A nanobody against fungal Sedlin

The starting design is a 116-residue nanobody that lays all three of its CDR loops, and part of its framework, against Sedlin from Basidiomycota. Residues are numbered sequentially along each chain, not by an antibody scheme. Every structure and every verdict on binding here comes from computation rather than experiment.

Target sequence: MSYYFCIVGTRDNPIYQADLASKPAGFGRYNDKHVLQMIAHSSLDVVEDKQFSNNNAMYLKAVDRMNEWTTSAFIAPGNIKFLILHEHKLDDGIRNFFFDVWELFVKVMMNPFHDLNQPIQSASFDAKVRASARKHL

Starting nanobody: EVQLQASGGGLVQAGGSLRLSCAASRSLFSLFIMGWYRQAPGKQRELVASINSSGLTYYPDSVKGRFAISRDNAENTVYLQMNSLKPEDTAVYYCNTMDRDFESFWGQGTQVTVSS

The site is a target helix running through Arg95, Phe99, Trp102, Glu103 and Val106, together with neighboring strands and loops. In the nanobody's CDR1, Phe32 and Ile33 rest against target Trp102. In CDR2, Asn52, Ser53 and Ser54 hydrogen-bond to target Glu103, while Leu56 and Tyr58 make nonpolar contacts farther along. CDR3 places Met98 and Phe102 against target Phe74, and framework residues Arg45 and Trp106 hydrogen-bond to target Asn56. Each variant carries one nanobody mutation and is compared with the reference, the best design up to that point.

When Asp101Asn is introduced into CDR3 of the starting design, predicted binding is weakened. Asp101 forms a backbone hydrogen bond with target Arg95, and the variant cannot be placed on the target with confidence. Asparagine keeps the shape of aspartate but loses its charge, which suggests that a negative group near the arginine matters. Asp101 stays.

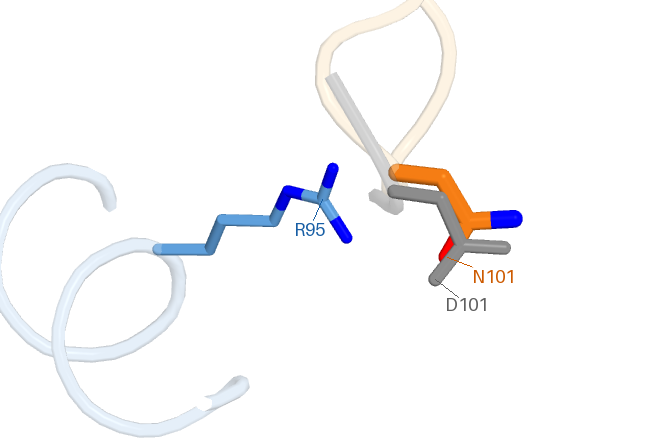
Asp101Asn beside target Arg95, with the old side chain in gray, the new one in orange and target residues in blue. Dashes in these pictures mark polar contacts in a single prediction; some don't hold up in repeat predictions, and the text doesn't count them.

Leu56Ile, in CDR2, is evaluated for its effect on binding, and the computed call is neutral. Both isomers lie against target Val106, Lys107 and Met110. This patch, which includes the hydrocarbon stem of the lysine, appears indifferent to where the side chain branches. The reference keeps leucine.

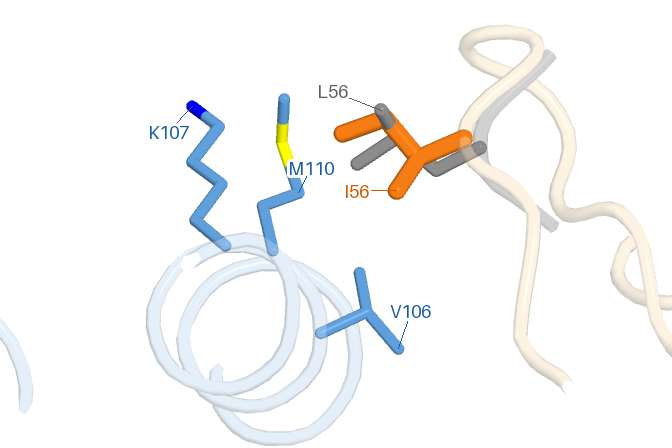
Leu56Ile with target Val106, Lys107 and Met110.

If we introduce Asn52Thr in CDR2, we see tighter predicted binding. Asn52 hydrogen-bonds to target Glu103, whereas threonine only grazes Glu103 and Trp102. Its neighbors shift: nanobody Leu56 trades target Met110 for Glu103, and nanobody Tyr58 trades target Leu116 for Val106. Threonine's own contacts do not explain the gain, but its shorter side chain may let the loop settle better on the helix. This variant becomes the reference.

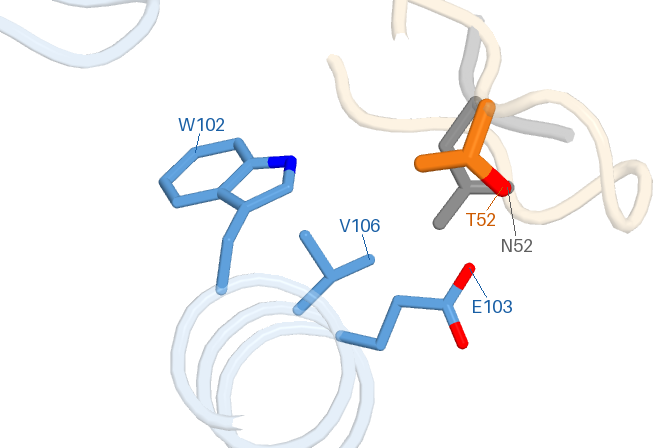
Asn52Thr with target Trp102, Glu103 and Val106.

Predicted binding strength for the Phe102Asp variant is far lower than for the reference. Phe102, in CDR3, nestles among target Tyr59, Phe74, Arg95, Phe98 and Phe99, and with aspartate no reliable complex emerges. A small carboxylate probably cannot fill this largely aromatic pocket, and burying it would cost its hydration, even with an arginine nearby.

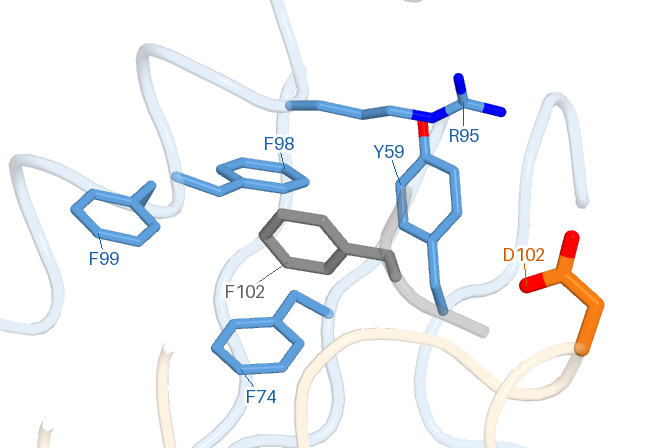
Phe102Asp, laid onto the reference pose, with target Tyr59, Phe74, Arg95, Phe98 and Phe99.

The Phe102Arg variant is predicted to bind much less avidly than the reference. Its placement, too, is uncertain. Arginine is long and can stack on aromatic rings, but here it would bring a positive charge close to target Arg95. Since charges of both signs fare badly, the pocket seems to call for an uncharged, hydrophobic occupant, and Phe102 is retained.

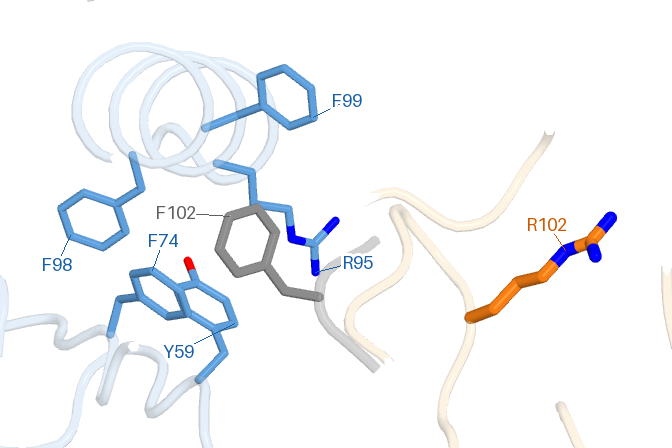
Phe102Arg, laid onto the reference pose, with target Tyr59, Phe74, Arg95, Phe98 and Phe99.

When Thr52Arg is introduced, modelled binding is greatly weakened. Threonine's light touch on target Trp102 and Glu103 gives way to a complex with no dependable geometry. Arginine could in principle pair with the glutamate, but there may be too little room between CDR2 and the helix for so long a side chain.

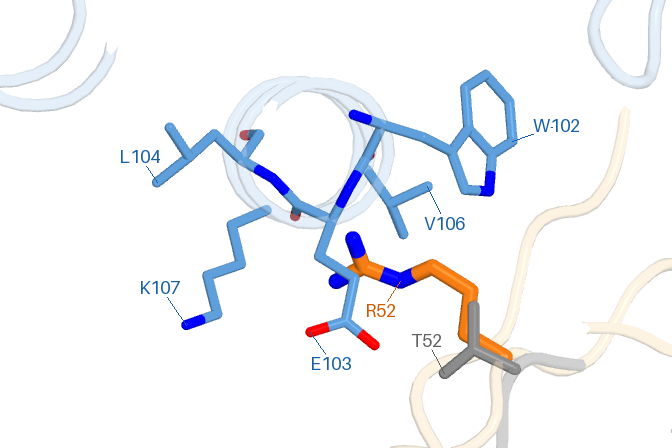
Thr52Arg, laid onto the reference pose, with target Trp102, Glu103, Val106 and Lys107.

For Met98Arg, in CDR3, the computed call is strongly unfavorable. The nanobody's methionine lies against target Met58 and Phe74, and the arginine variant finds no convincing position on the target. Both side chains are flexible, so the likelier difficulty is a bulky, charged tip on a nonpolar surface. Methionine remains.

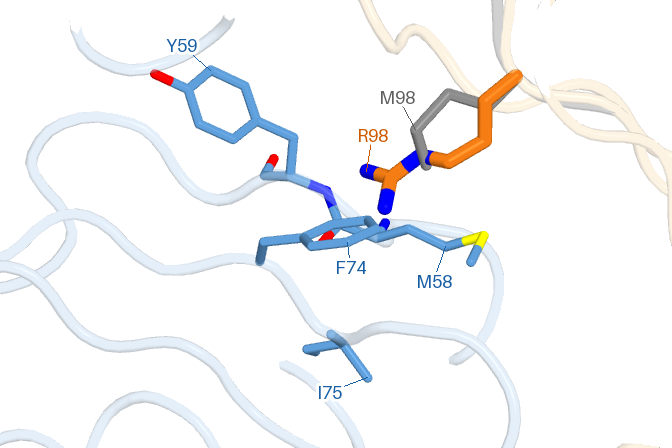
Met98Arg, laid onto the reference pose, with target Met58, Tyr59, Phe74 and Ile75.

If we introduce Thr52Tyr, the prediction is much looser binding. Where threonine just reaches target Trp102 and Glu103, tyrosine yields no trustworthy arrangement. It keeps a hydroxyl group and adds no charge, so size is the plausible link with the arginine result. Slight contact evidently need not mean spare room, and Thr52 stays.

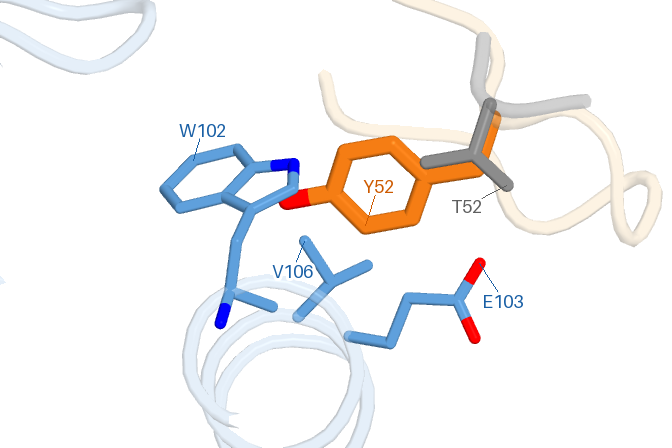
Thr52Tyr, laid onto the reference pose, with target Trp102, Glu103 and Val106.

Predicted binding strength for the Ile33Met variant is far higher than for the reference. In CDR1, isoleucine touches target Pro77 and Trp102; methionine keeps both and extends to Phe74 and Phe99. Its longer, unbranched chain and polarizable sulfur plausibly fit deeper among these rings. Nanobody Thr52 also comes to rest on target Phe99 and Glu103, and nanobody Leu56 regains target Met110. This variant, carrying both Met33 and Thr52, becomes the reference.

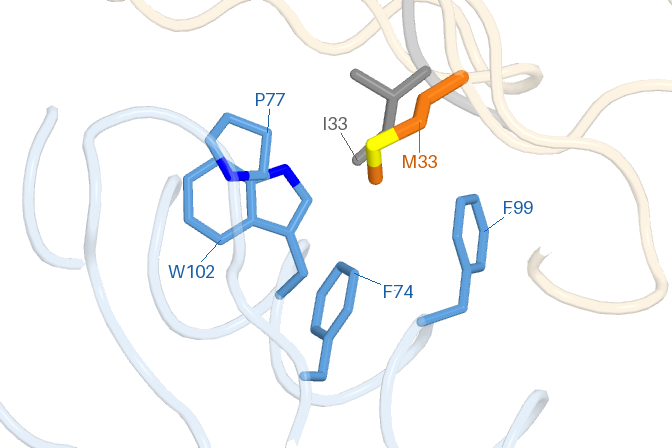
Ile33Met with target Phe74, Pro77, Phe99 and Trp102.

The Ser53Tyr variant is expected to bind much less avidly than the reference. By now this CDR2 serine only brushes target Phe99, and tyrosine makes no lasting contact in its place. Although nanobody Phe102 gains contact with target Phe99, Thr52 loses it, Leu56 leaves target Met110, and Asp101 loses its backbone hydrogen bond with target Arg95. The ring seems to disturb the fit while contributing nothing itself, so serine is kept.

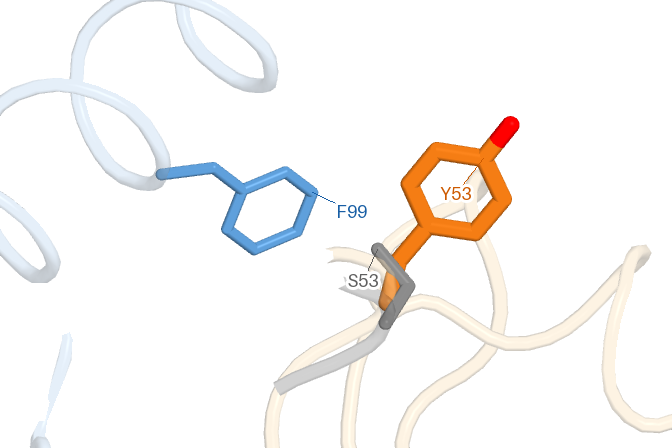
Ser53Tyr with target Phe99.

When Leu56Asn is introduced, predicted binding is weakened. Leucine spans target Glu103, Val106, Lys107 and Met110. Asparagine hydrogen-bonds to Glu103 and still touches Met110, but gives up Val106 and Lys107. Farther away, nanobody Ser104 loses its contacts with target Asn56 and Met58. Given that isoleucine is tolerated, nonpolar coverage appears to be worth more here than an added hydrogen bond, and Leu56 stays.

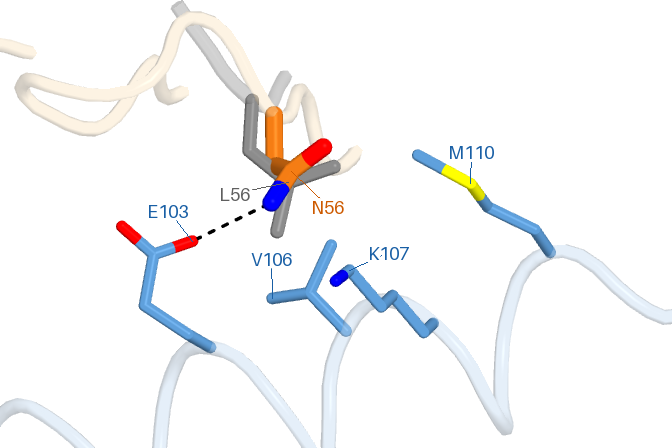
Leu56Asn with target Glu103, Val106, Lys107 and Met110.

Tyr58Leu, also in CDR2, receives an unfavorable computed call. The tyrosine covers target Trp102, Val106 and Met109, while leucine misses Val106. Nanobody Phe32 and Arg100 pick up contacts with the target's aromatic residues, but Arg45 loses its hydrogen bonds to target Asn55 and Asn56, and Thr52 leaves target Phe99. The smaller side chain may let the whole nanobody tilt. Tyrosine is retained.

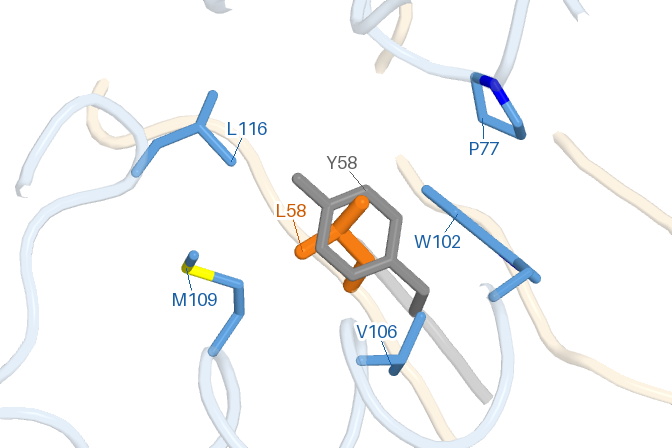
Tyr58Leu with target Pro77, Trp102, Val106, Met109 and Leu116.

If we introduce Ser54Lys in CDR2, we see much looser binding in the prediction. Serine hydrogen-bonds to target Glu103, and the lysine variant cannot be positioned with any certainty. Opposite charges might be expected to attract, but a short hydroxyl side chain probably meets the glutamate at a distance that suits lysine poorly. Ser54 remains.

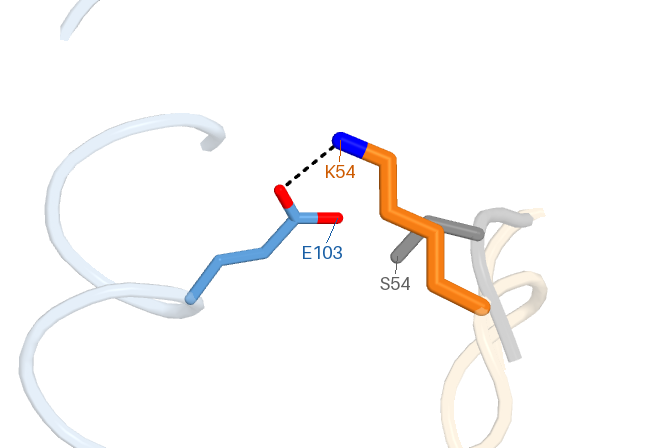
Ser54Lys with target Glu103.

Computed binding strength for the Arg100Tyr variant is far lower than for the reference. This CDR3 arginine makes only glancing contact with target Arg95, yet its replacement leaves no well-defined complex. The contacts do not account for the loss, although an effect on the shape of the loop is possible. Arg100 is kept.

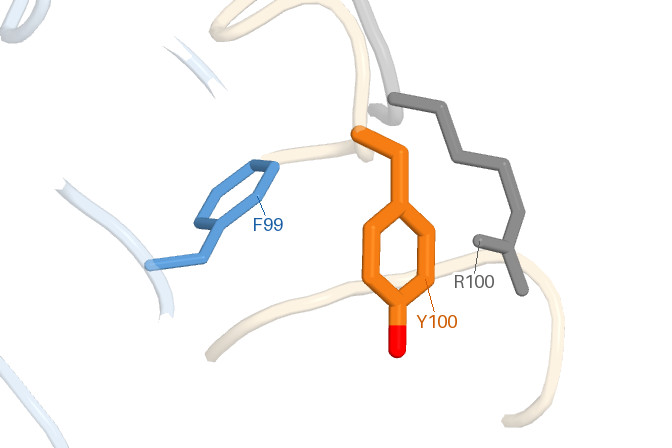
Arg100Tyr with target Phe99.

The Asp101Glu variant is predicted to bind about as well as the reference. Glutamate preserves the backbone hydrogen bond with target Arg95. Set beside the asparagine result, this suggests that negative charge counts for more than side-chain length at this position. With no clear gain, aspartate stays.

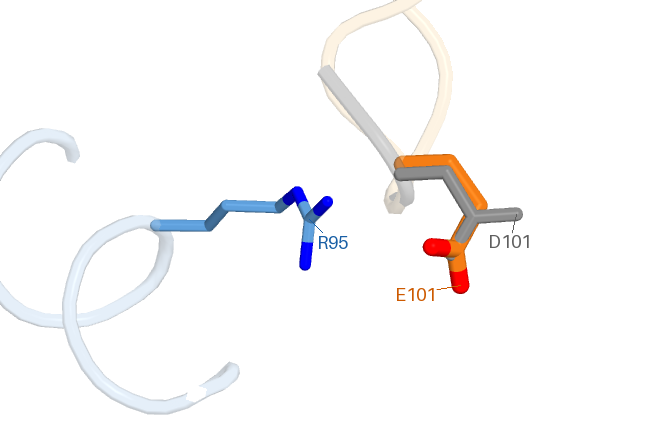
Asp101Glu with target Arg95.

When Phe32Tyr is introduced into CDR1, predicted binding is essentially unchanged. The ring still lies on target Phe99, and the added hydroxyl hydrogen-bonds to target Asn96. That bond may merely replace those both groups would otherwise make with water. The reference keeps phenylalanine.

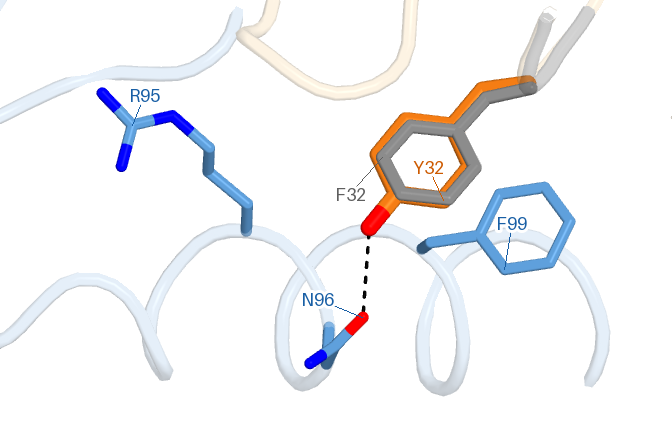
Phe32Tyr with target Arg95, Asn96 and Phe99.

Tyr58Ile is evaluated, and the computed call is strongly unfavorable. Of tyrosine's partners, target Trp102, Val106 and Met109, isoleucine retains only Met109. Elsewhere, new contacts appear, including a hydrogen bond from nanobody Ser53 to target Glu103, but Arg45 loses the backbone of target Asn55, Thr52 loses target Phe99 and Leu56 loses target Glu103. Tyrosine, leucine and isoleucine cover progressively less of the patch and fare in that order, so a broad ring seems to matter more than hydrophobicity alone. Tyr58 stays.

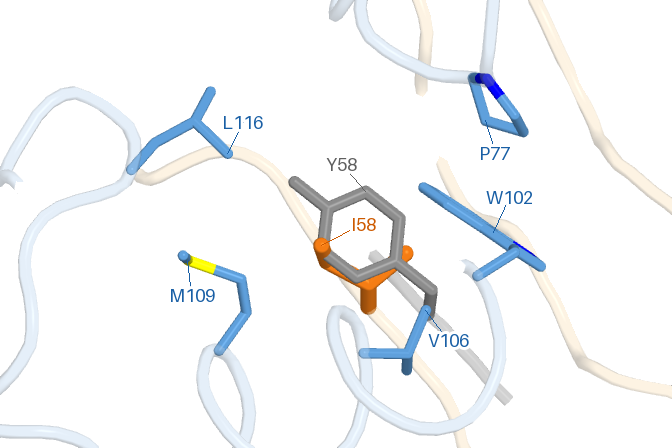
Tyr58Ile with target Pro77, Trp102, Val106, Met109 and Leu116.

The best design overall carries Ile33Met and Asn52Thr. It is predicted to bind far better than the starting design, with a confidently modelled interface in which Thr52 also hydrogen-bonds to target Glu103.

Final nanobody: EVQLQASGGGLVQAGGSLRLSCAASRSLFSLFMMGWYRQAPGKQRELVASITSSGLTYYPDSVKGRFAISRDNAENTVYLQMNSLKPEDTAVYYCNTMDRDFESFWGQGTQVTVSS

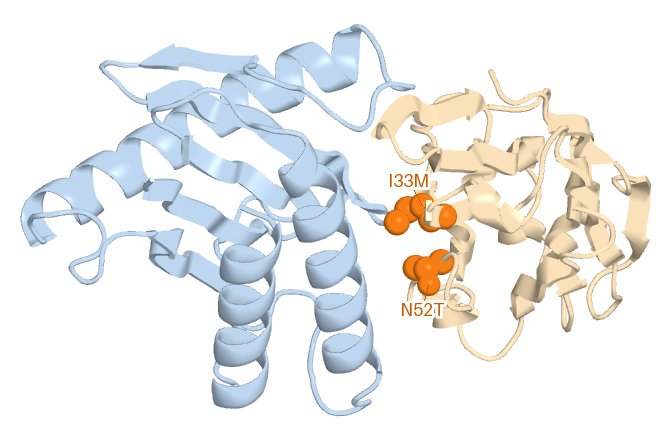
The final complex, with the target in pale blue, the nanobody in pale orange and the side chains that differ from the start as orange spheres.

On this face of Sedlin, the predictions favor a well-filled hydrophobic core. Nanobody position 33 does best with a long, flexible methionine reaching target Phe74, Pro77, Phe99 and Trp102. Phenylalanine at nanobody position 102 and methionine at 98 cover the adjoining surface around target Phe74, and the charged replacements tried there are heavily penalized. Farther along the target helix, nanobody position 58 favors tyrosine over a branched aliphatic residue, and position 56 takes leucine or isoleucine in preference to asparagine. Position 32 accepts phenylalanine or tyrosine against target Phe99.

Around that core, the predictions favor small hydroxyl-bearing residues near target Glu103, namely the nanobody's Thr52, Ser53 and Ser54, and an acidic residue at nanobody position 101 near target Arg95. They also favor keeping nanobody Arg100, despite its slight contact. The framework hydrogen bonds to target Asn55 and Asn56 are present in the best design but are not tested directly. The changes to avoid are bulk at nanobody positions 52 to 54, even with a complementary charge, charge in the hydrophobic core, and the trade of nonpolar coverage for a hydrogen bond.